The target is a bacterial protein with a Roadblock/LAMTOR2 domain. The binding site takes in its N-terminal helix, the following loop, part of the next helix and a nearby stretch of strand.

Target sequence: MEHETNLKATMSRLVITEEQQDQLDETLQTLLNATRGRSVMLIERSGLLLSSFGNEIANNIAISSLIAGIFKSITALSALMGESEIRTMQHRGSGTNLILNLLESGDILALMVTHQVEPKDYEAPVEGAIKILSPILIAARDSTKKNTPYFGKDSISLILGKL

The starting design, a 93-residue helical minibinder: MTIEEMLEKAIAVLREVLATVDLTPEEREVLEEQLGRGEAYLELLRERKEKLAQAESEEDREKYAKRLFDLTPQIKKMIGESPEIIAIILRSK

Folding the sequences together gives this model.
Amino acid sequence: MEHETNLKATMSRLVITEEQQDQLDETLQTLLNATRGRSVMLIERSGLLLSSFGNEIANNIAISSLIAGIFKSITALSALMGESEIRTMQHRGSGTNLILNLLESGDILALMVTHQVEPKDYEAPVEGAIKILSPILIAARDSTKKNTPYFGKDSISLILGKL
Amino acid sequence: MTIEEMLEKAIAVLREVLATVDLTPEEREVLEEQLGRGEAYLELLRERKEKLAQAESEEDREKYAKRLFDLTPQIKKMIGESPEIIAIILRSK
């Protein structure tokens, strides 16, 4: 059990198909437009940037890594304090707010808006985006086990044919 | 060496380990899943390269160039993980 847990914890399981990517991208663009946001990022649980829209930021890769580190640190803090997992964060900057949400998939949705955009204006769109994004990302990890043409019953035949 | 070539080599190593190492059912499942992921990434990489080459608008060229750019770190992560997974399995022997 501990050996198996260590193996699975090391392994990245995410493969996003073109159709899934279309759905993720459409959802992010819709969220950005609905909130009049400056930027939106979808970040894989280890810090890899999966997609982004809005104002081009030269350090998106570095920013996505730092955001993932923030949630890792807060998860550790919450565990030490005996609190439930913190799933949302807001960071108020000089002219913008950075709104972070941890998805059920373990991935992170980051939305940057100006101070003129109030919680009442972004909370419902963000919740709607999460409800779309999280199942897609869960499916993208599960479908590599079951649904790729190389890895179901047909995929086993293909692999054996390579022998 | 291109990212495609690195991925092909990672796939070949996974196949060799599956063929030559005495694996428990659980270890075999993990490596078969990792091999499957590698092969799915290779197919996706080739598909995105083809779509970029066939793109007729600037919008589509930017779309598929972005998707290729975004895929490369994911493939590198999978490639980097494969030796780690193999090392964990071999250490248990």

The binder meets the site with its second and third helices. All structures here, and all judgments of whether a change strengthens, weakens or preserves binding, are computed rather than measured. Each candidate carries one or more replacements in the binder and is compared with the template, the best design so far.

Does I88M leave the target bound more firmly than the starting design does? Yes, more firmly, by prediction. In the binder's third helix, I88 touches target L7, while methionine reaches both L7 and N6. A longer, flexible nonpolar chain probably fits this part of the target's first helix better, even though binder Q34 and I85 lose touch with target M11. This candidate becomes the template.

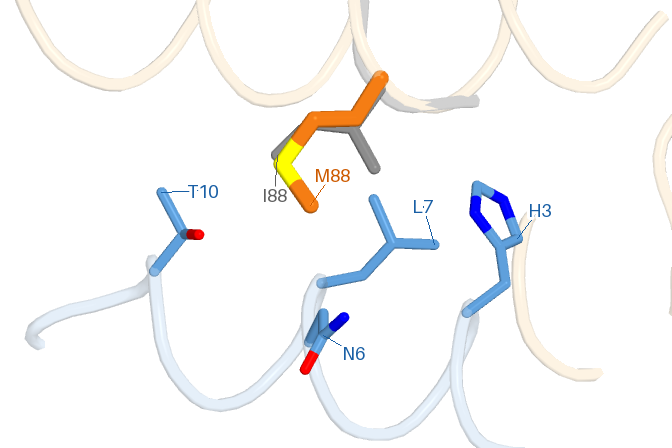
I88M beside target H3, N6, L7 and T10, with the old side chain gray, the new one orange and the target's residues blue. Each close-up shows one of several predicted models, with close polar atoms joined by dashes; some don't hold up in repeat predictions, and the text doesn't count them.

Would the K63R+M88G candidate lose grip on the target? Yes, its predicted grip loosens sharply. Binder K63 only grazes target D22, whereas M88 rests against target N6 and L7. Glycine removes that side chain and tends to destabilize helices, making it the likelier cause. However, the candidate cannot be placed reliably on the target, and the two replacements cannot be separated.

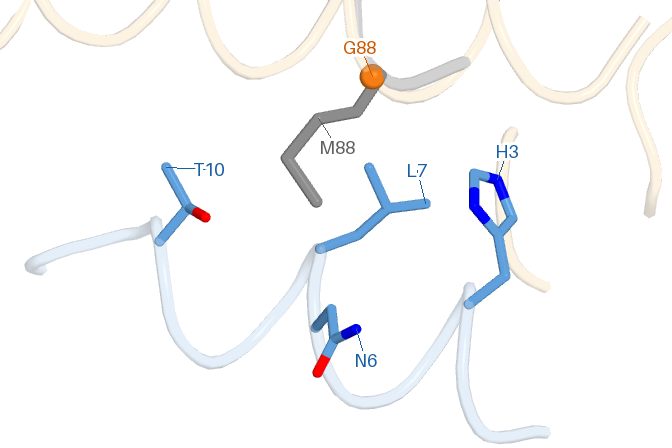
M88G near target H3, N6, L7 and T10, with the variant laid onto the earlier design's pose.

Is the effect of R37I on affinity enhancing, neutral or detrimental? Detrimental, as modelled. From the binder's second helix, R37 hydrogen-bonds to target S12 and lies along R13 and V15. Isoleucine, shorter and unable to form that bond, keeps only the R13 contact. Reduced coverage of the target's loop may explain the loss in this setting.

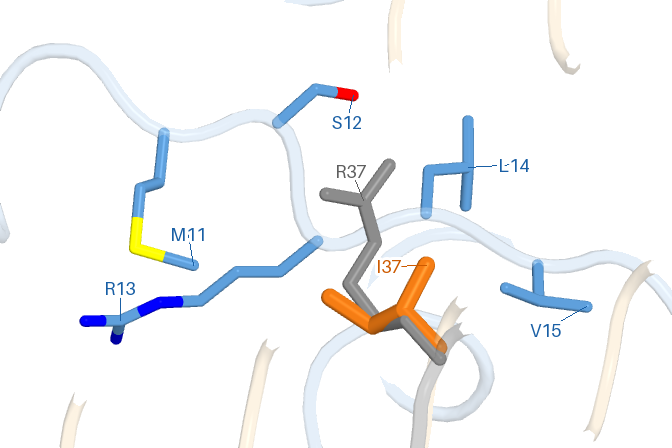
R37I beside the target stretch from M11 to V15.

Does E33D+Q34N hold the target more firmly than the template does? No, it is predicted to hold much less firmly. Both second-helix side chains shorten by a carbon. D33 keeps the salt bridge to target R13 but gives up glutamate's contacts with M11 and S143, and N34 loses glutamine's faint touch on M11. The binder shifts, and its E27 no longer hydrogen-bonds to target H3. Reach seems to matter here, though either replacement could be responsible.

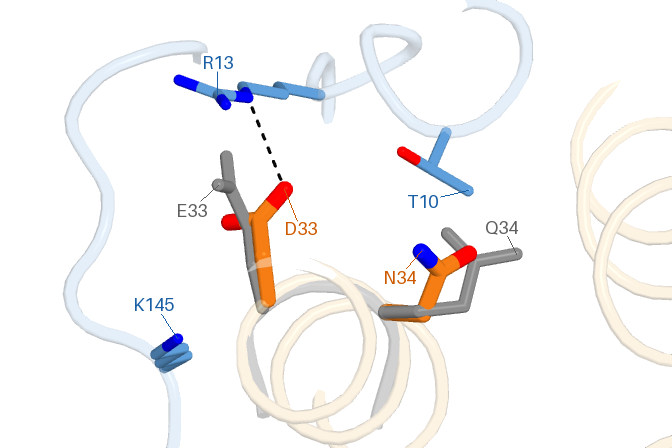
E33D+Q34N with target T10, R13 and K145, the old binder laid onto the new pose.

If the E26V candidate were made, would it lose grip? No, its grip is expected to tighten. Binder E26, in the second helix, sits against target E4, bringing like charges together. Valine keeps the contact without the charge, which plausibly relieves repulsion. Binder Q34 also regains its contact with target M11. E26V joins I88M in the template.

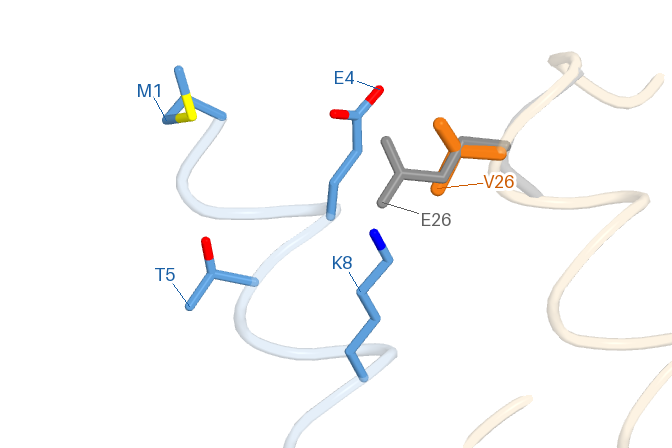
E26V beside target M1, E4, T5 and K8.

How should R67N be classed: enhancing, neutral or detrimental? Strongly detrimental to predicted affinity. R67, in the binder's third helix, forms salt bridges with target E18, D22 and D25 and leans on Q21. With asparagine, no dependable binding arrangement emerges. A short, neutral side chain presumably cannot stand in for a long, positive one at this acidic cluster.

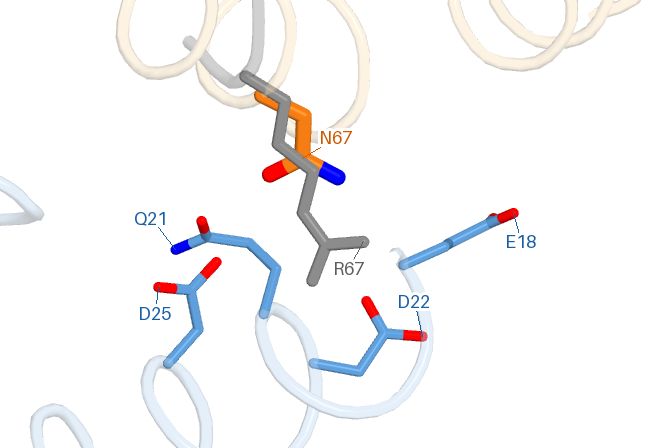
R67N facing target E18, Q21, D22 and D25.

Is the target bound more firmly with K77R+E84K? Yes, the computed binding is firmer. In the binder's third helix, K77 only brushes target S12, E44, S46 and L48. Arginine settles against S12 and forms a salt bridge with target E44, while binder position 84 just skims target T10 before and after. The contacts point toward arginine's broad charged tip, but its contribution is not isolated. Both replacements enter the template.

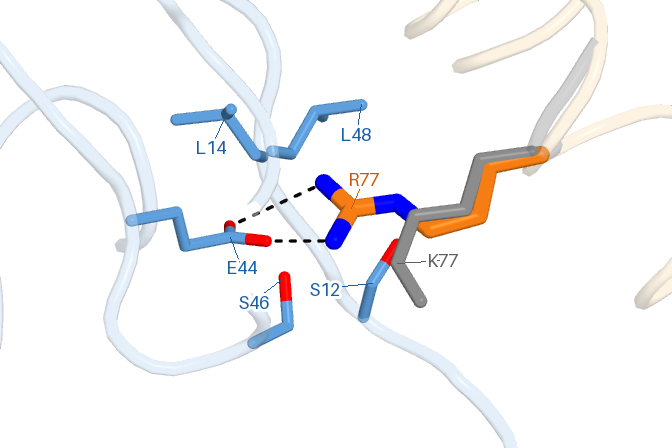
K77R among target S12, L14, E44, S46 and L48.

Would V26E+R77K cost the binder some grip? Yes, the modelled grip loosens. Restoring glutamate at 26 loses valine's contact with target E4, and restoring lysine at 77 trades the salt bridge with target E44 for glancing contacts. Binder K84 remains and does not make up the difference. This supports keeping V26 and R77 together, without showing how much each gives.

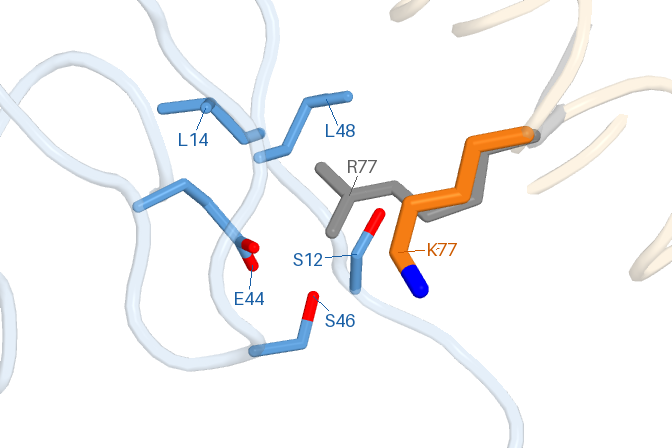
R77K among target S12, L14, E44, S46 and L48.

Is R37I+D70L enhancing, neutral or detrimental? Roughly neutral for predicted affinity. I37 again lacks the hydrogen bond to target S12, but this time touches both R13 and V15. In the binder's third helix, D70 scarcely meets target L50 and S51, whereas leucine nestles against L49 and I57. That nonpolar contact might offset the cost of R37I, or the cost might be smaller in this template. Neither replacement is kept.

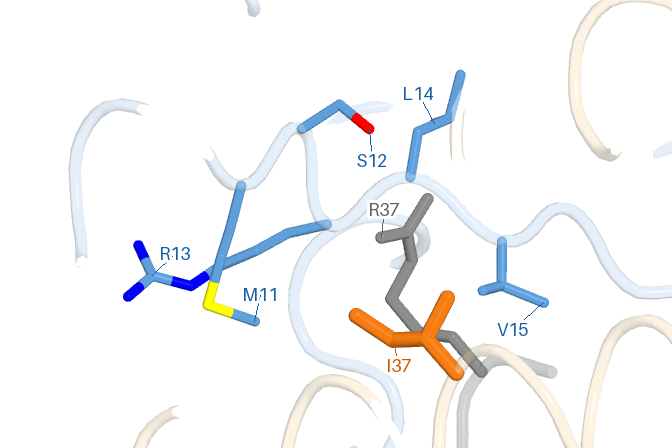
R37I beside target M11, S12, R13, L14 and V15.

Does E33K leave the target more firmly bound? No, far less firmly, according to the prediction. Binder E33 touches target M11 and S143, and lysine keeps only M11. The replacement also puts a positive charge near target R13. Repulsion is a reasonable inference, although the salt bridge that E33 made with R13 in earlier designs is absent from the present template.

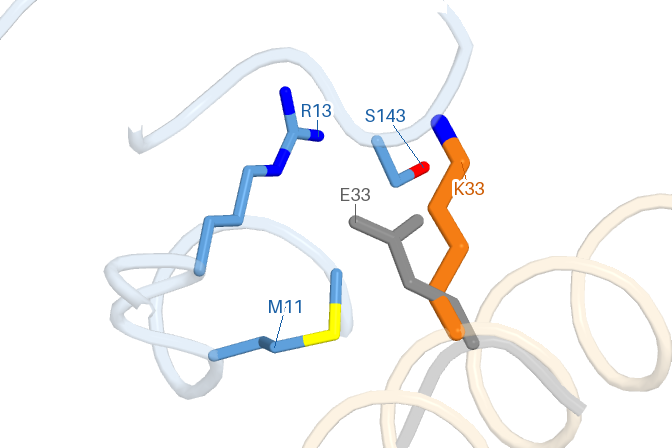
E33K near target M11, R13 and S143.

If R37Y+K66Y were made, would its grip loosen? Yes, it is predicted to loosen greatly. Y37 keeps arginine's contacts with target R13 and V15 and exchanges the S12 hydrogen bond for bonds to the backbone of R13 and R141. In the binder's third helix, K66 forms a salt bridge with target D25, hydrogen-bonds to S51 and touches F53, while Y66 makes no lasting contact. Losing the lysine looks the more damaging change, though the pair cannot prove it.

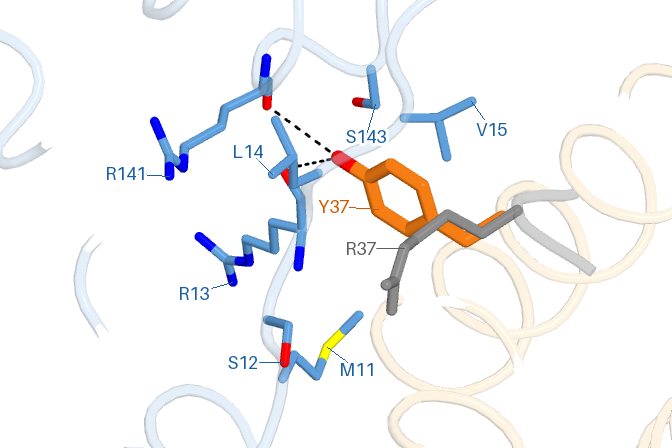
R37Y with the target stretch from M11 to V15, plus R141 and S143.

Is D70L by itself enhancing, neutral or detrimental? Neutral, with computed affinity about unchanged. Leucine again replaces aspartate's light touch on target L50 and S51 with contacts to L49 and I57. Meanwhile binder K66 moves from target S51 and F53 toward the S52 backbone and I57, so gains and losses may cancel. Since D70L brings no clear gain alone, it is doubtful that it simply compensated for R37I. The template keeps D70.

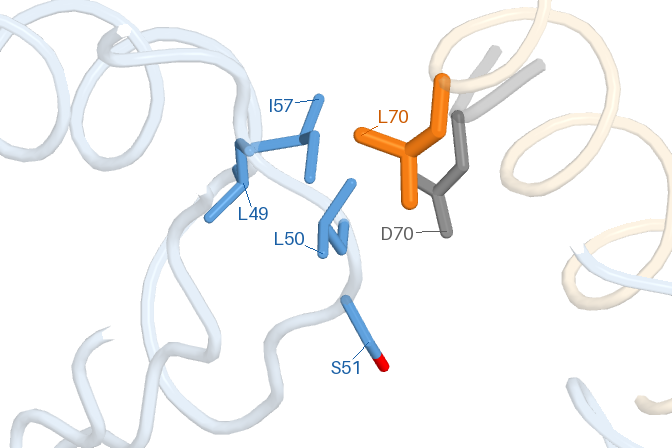
D70L beside target L49, L50, S51 and I57.

Does Y41K+E81F bind the target more firmly than the template does? No, predicted binding is far weaker. From the binder's second helix, Y41 hydrogen-bonds to the backbone of target L14 and covers V15. From the third, E81 lies against target M11 and S12 and hydrogen-bonds to S12, including its backbone. The candidate yields no trustworthy complex. Phenylalanine cannot make glutamate's bonds and lysine lacks tyrosine's ring, so either replacement could undo the hold on this loop.

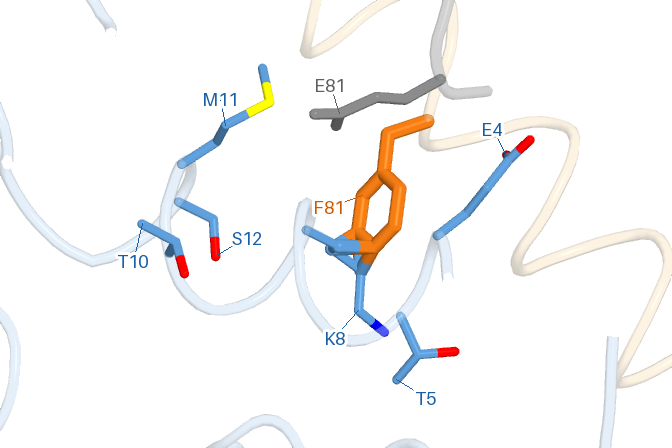
E81F near target E4, T5, K8, T10, M11 and S12.

Would E27Q+L44N lose grip on the target? Yes, a large loss is expected. In the binder's second helix, E27 hydrogen-bonds to target H3, whereas glutamine merely grazes L7. Further along, binder L44 rests against target E18, and asparagine swaps that contact for a hydrogen bond to the backbone of target I16. The new bond apparently cannot repay what is lost, though the blame cannot be divided.

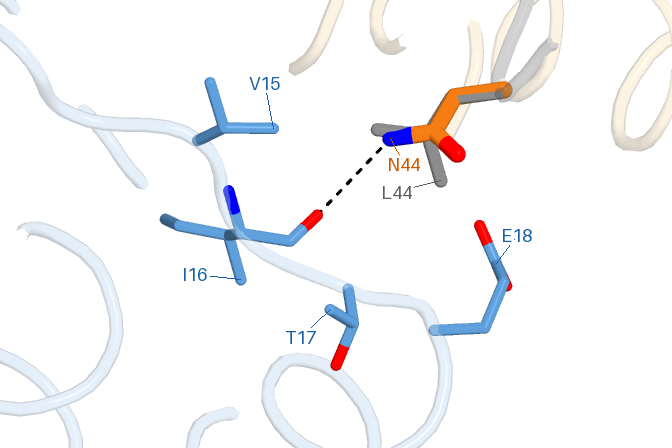
L44N beside target V15, I16, T17 and E18.

Where does R46Q fall: enhancing, neutral or detrimental? It is predicted to be about neutral. Position 46 lies in the binder's second helix, but neither arginine nor glutamine there keeps in contact with the target. Removing a charge outside the interface would be expected to matter little, and the template stays as it is.

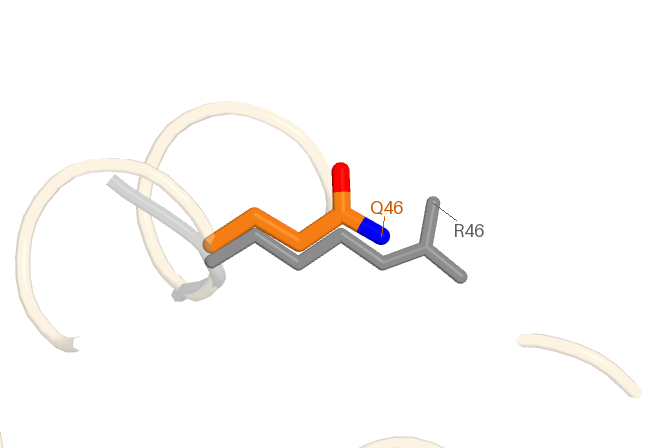
R46Q, with no target residue close enough to be drawn.

Is the target held more firmly with E33D+D70A? No, much less firmly in the model. D33 still touches target M11 but loses S143, and binder R37 loses its hydrogen bond to target S12. Position 70 stays peripheral, with alanine just brushing target L49 and L50. Because that position tolerates leucine, and every candidate altering E33 has fared badly, suspicion falls on the shortened glutamate, although E33D is not tested alone.

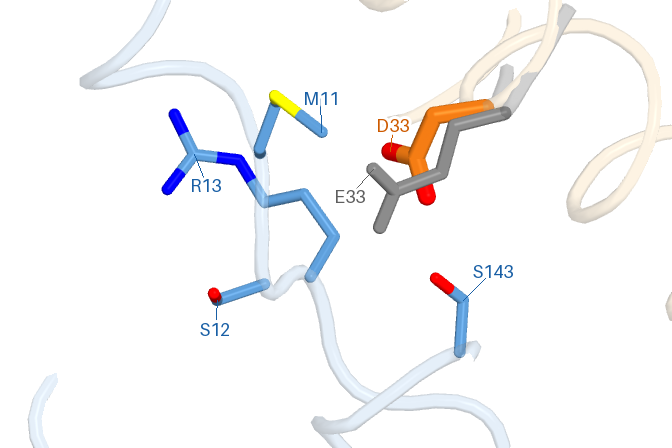
E33D near target M11, S12, R13 and S143.

If the R67D candidate were made, would it lose grip? Yes, its predicted grip weakens drastically. Binder R67 bridges to target E18, D22 and D25 and touches Q21, whereas the aspartate version cannot be positioned with any certainty. A negative charge probably repels the cluster. Since neutral asparagine also fares badly, losing arginine's charge and reach may be explanation enough.

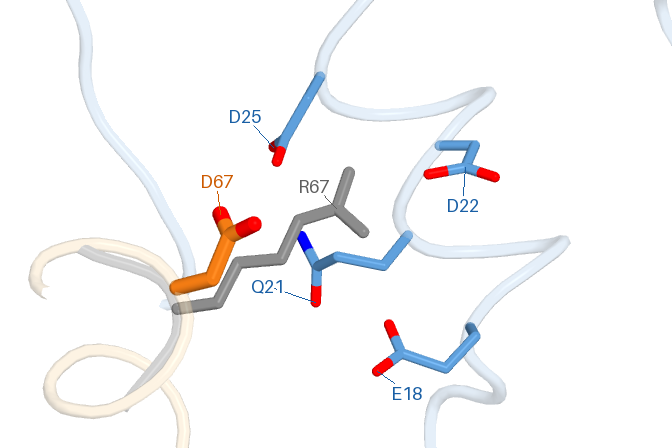
R67D facing target E18, Q21, D22 and D25, with the variant laid onto the earlier design's pose.

The best design overall carries E26V+K77R+E84K+I88M. It is predicted to bind far better than the starting design, and its interface is modelled with confidence.

Final sequence: MTIEEMLEKAIAVLREVLATVDLTPVEREVLEEQLGRGEAYLELLRERKEKLAQAESEEDREKYAKRLFDLTPQIKRMIGESPKIIAMILRSK

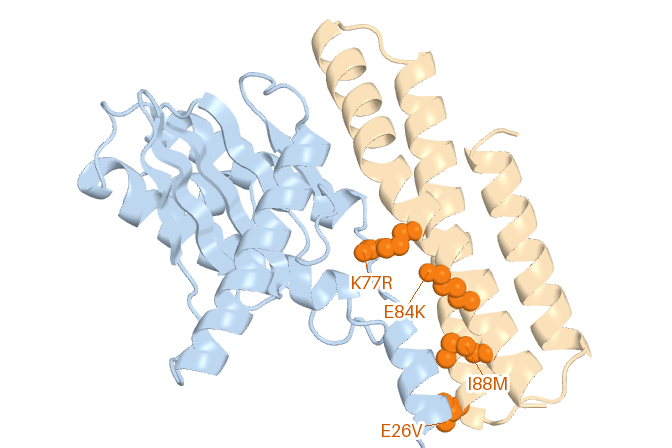
The whole final complex, with the target pale blue, the binder pale orange and the side chains that differ from the start shown as orange spheres.

The predictions favor long, positive side chains facing the target's acidic helix. Binder R67, reaching target E18, D22 and D25, is the clearest case, with K66 and R48 adding salt bridges. Along the target's first helix, they favor methionine at binder position 88 against N6 and L7, and an uncharged valine at 26 beside E4.

Around the target loop from M11 to V15, the favored side chains combine reach with polar tips: binder E33, R37, Y41 and E81, along with R77, which also pairs with target E44. The case for R37 depends on context. Support for binder K66, R77, Y41, E81, E27 and L44 comes only from paired replacements, and R48 is untested. Binder position 46 tolerates glutamine and position 70 tolerates leucine, with no predicted gain.

The predictions argue against short neutral or acidic residues at binder position 67, an acid at 26 and lysine at 33. More tentatively, they argue against shortening E33, putting glycine at 88, or replacing K66 or E81 with an aromatic ring.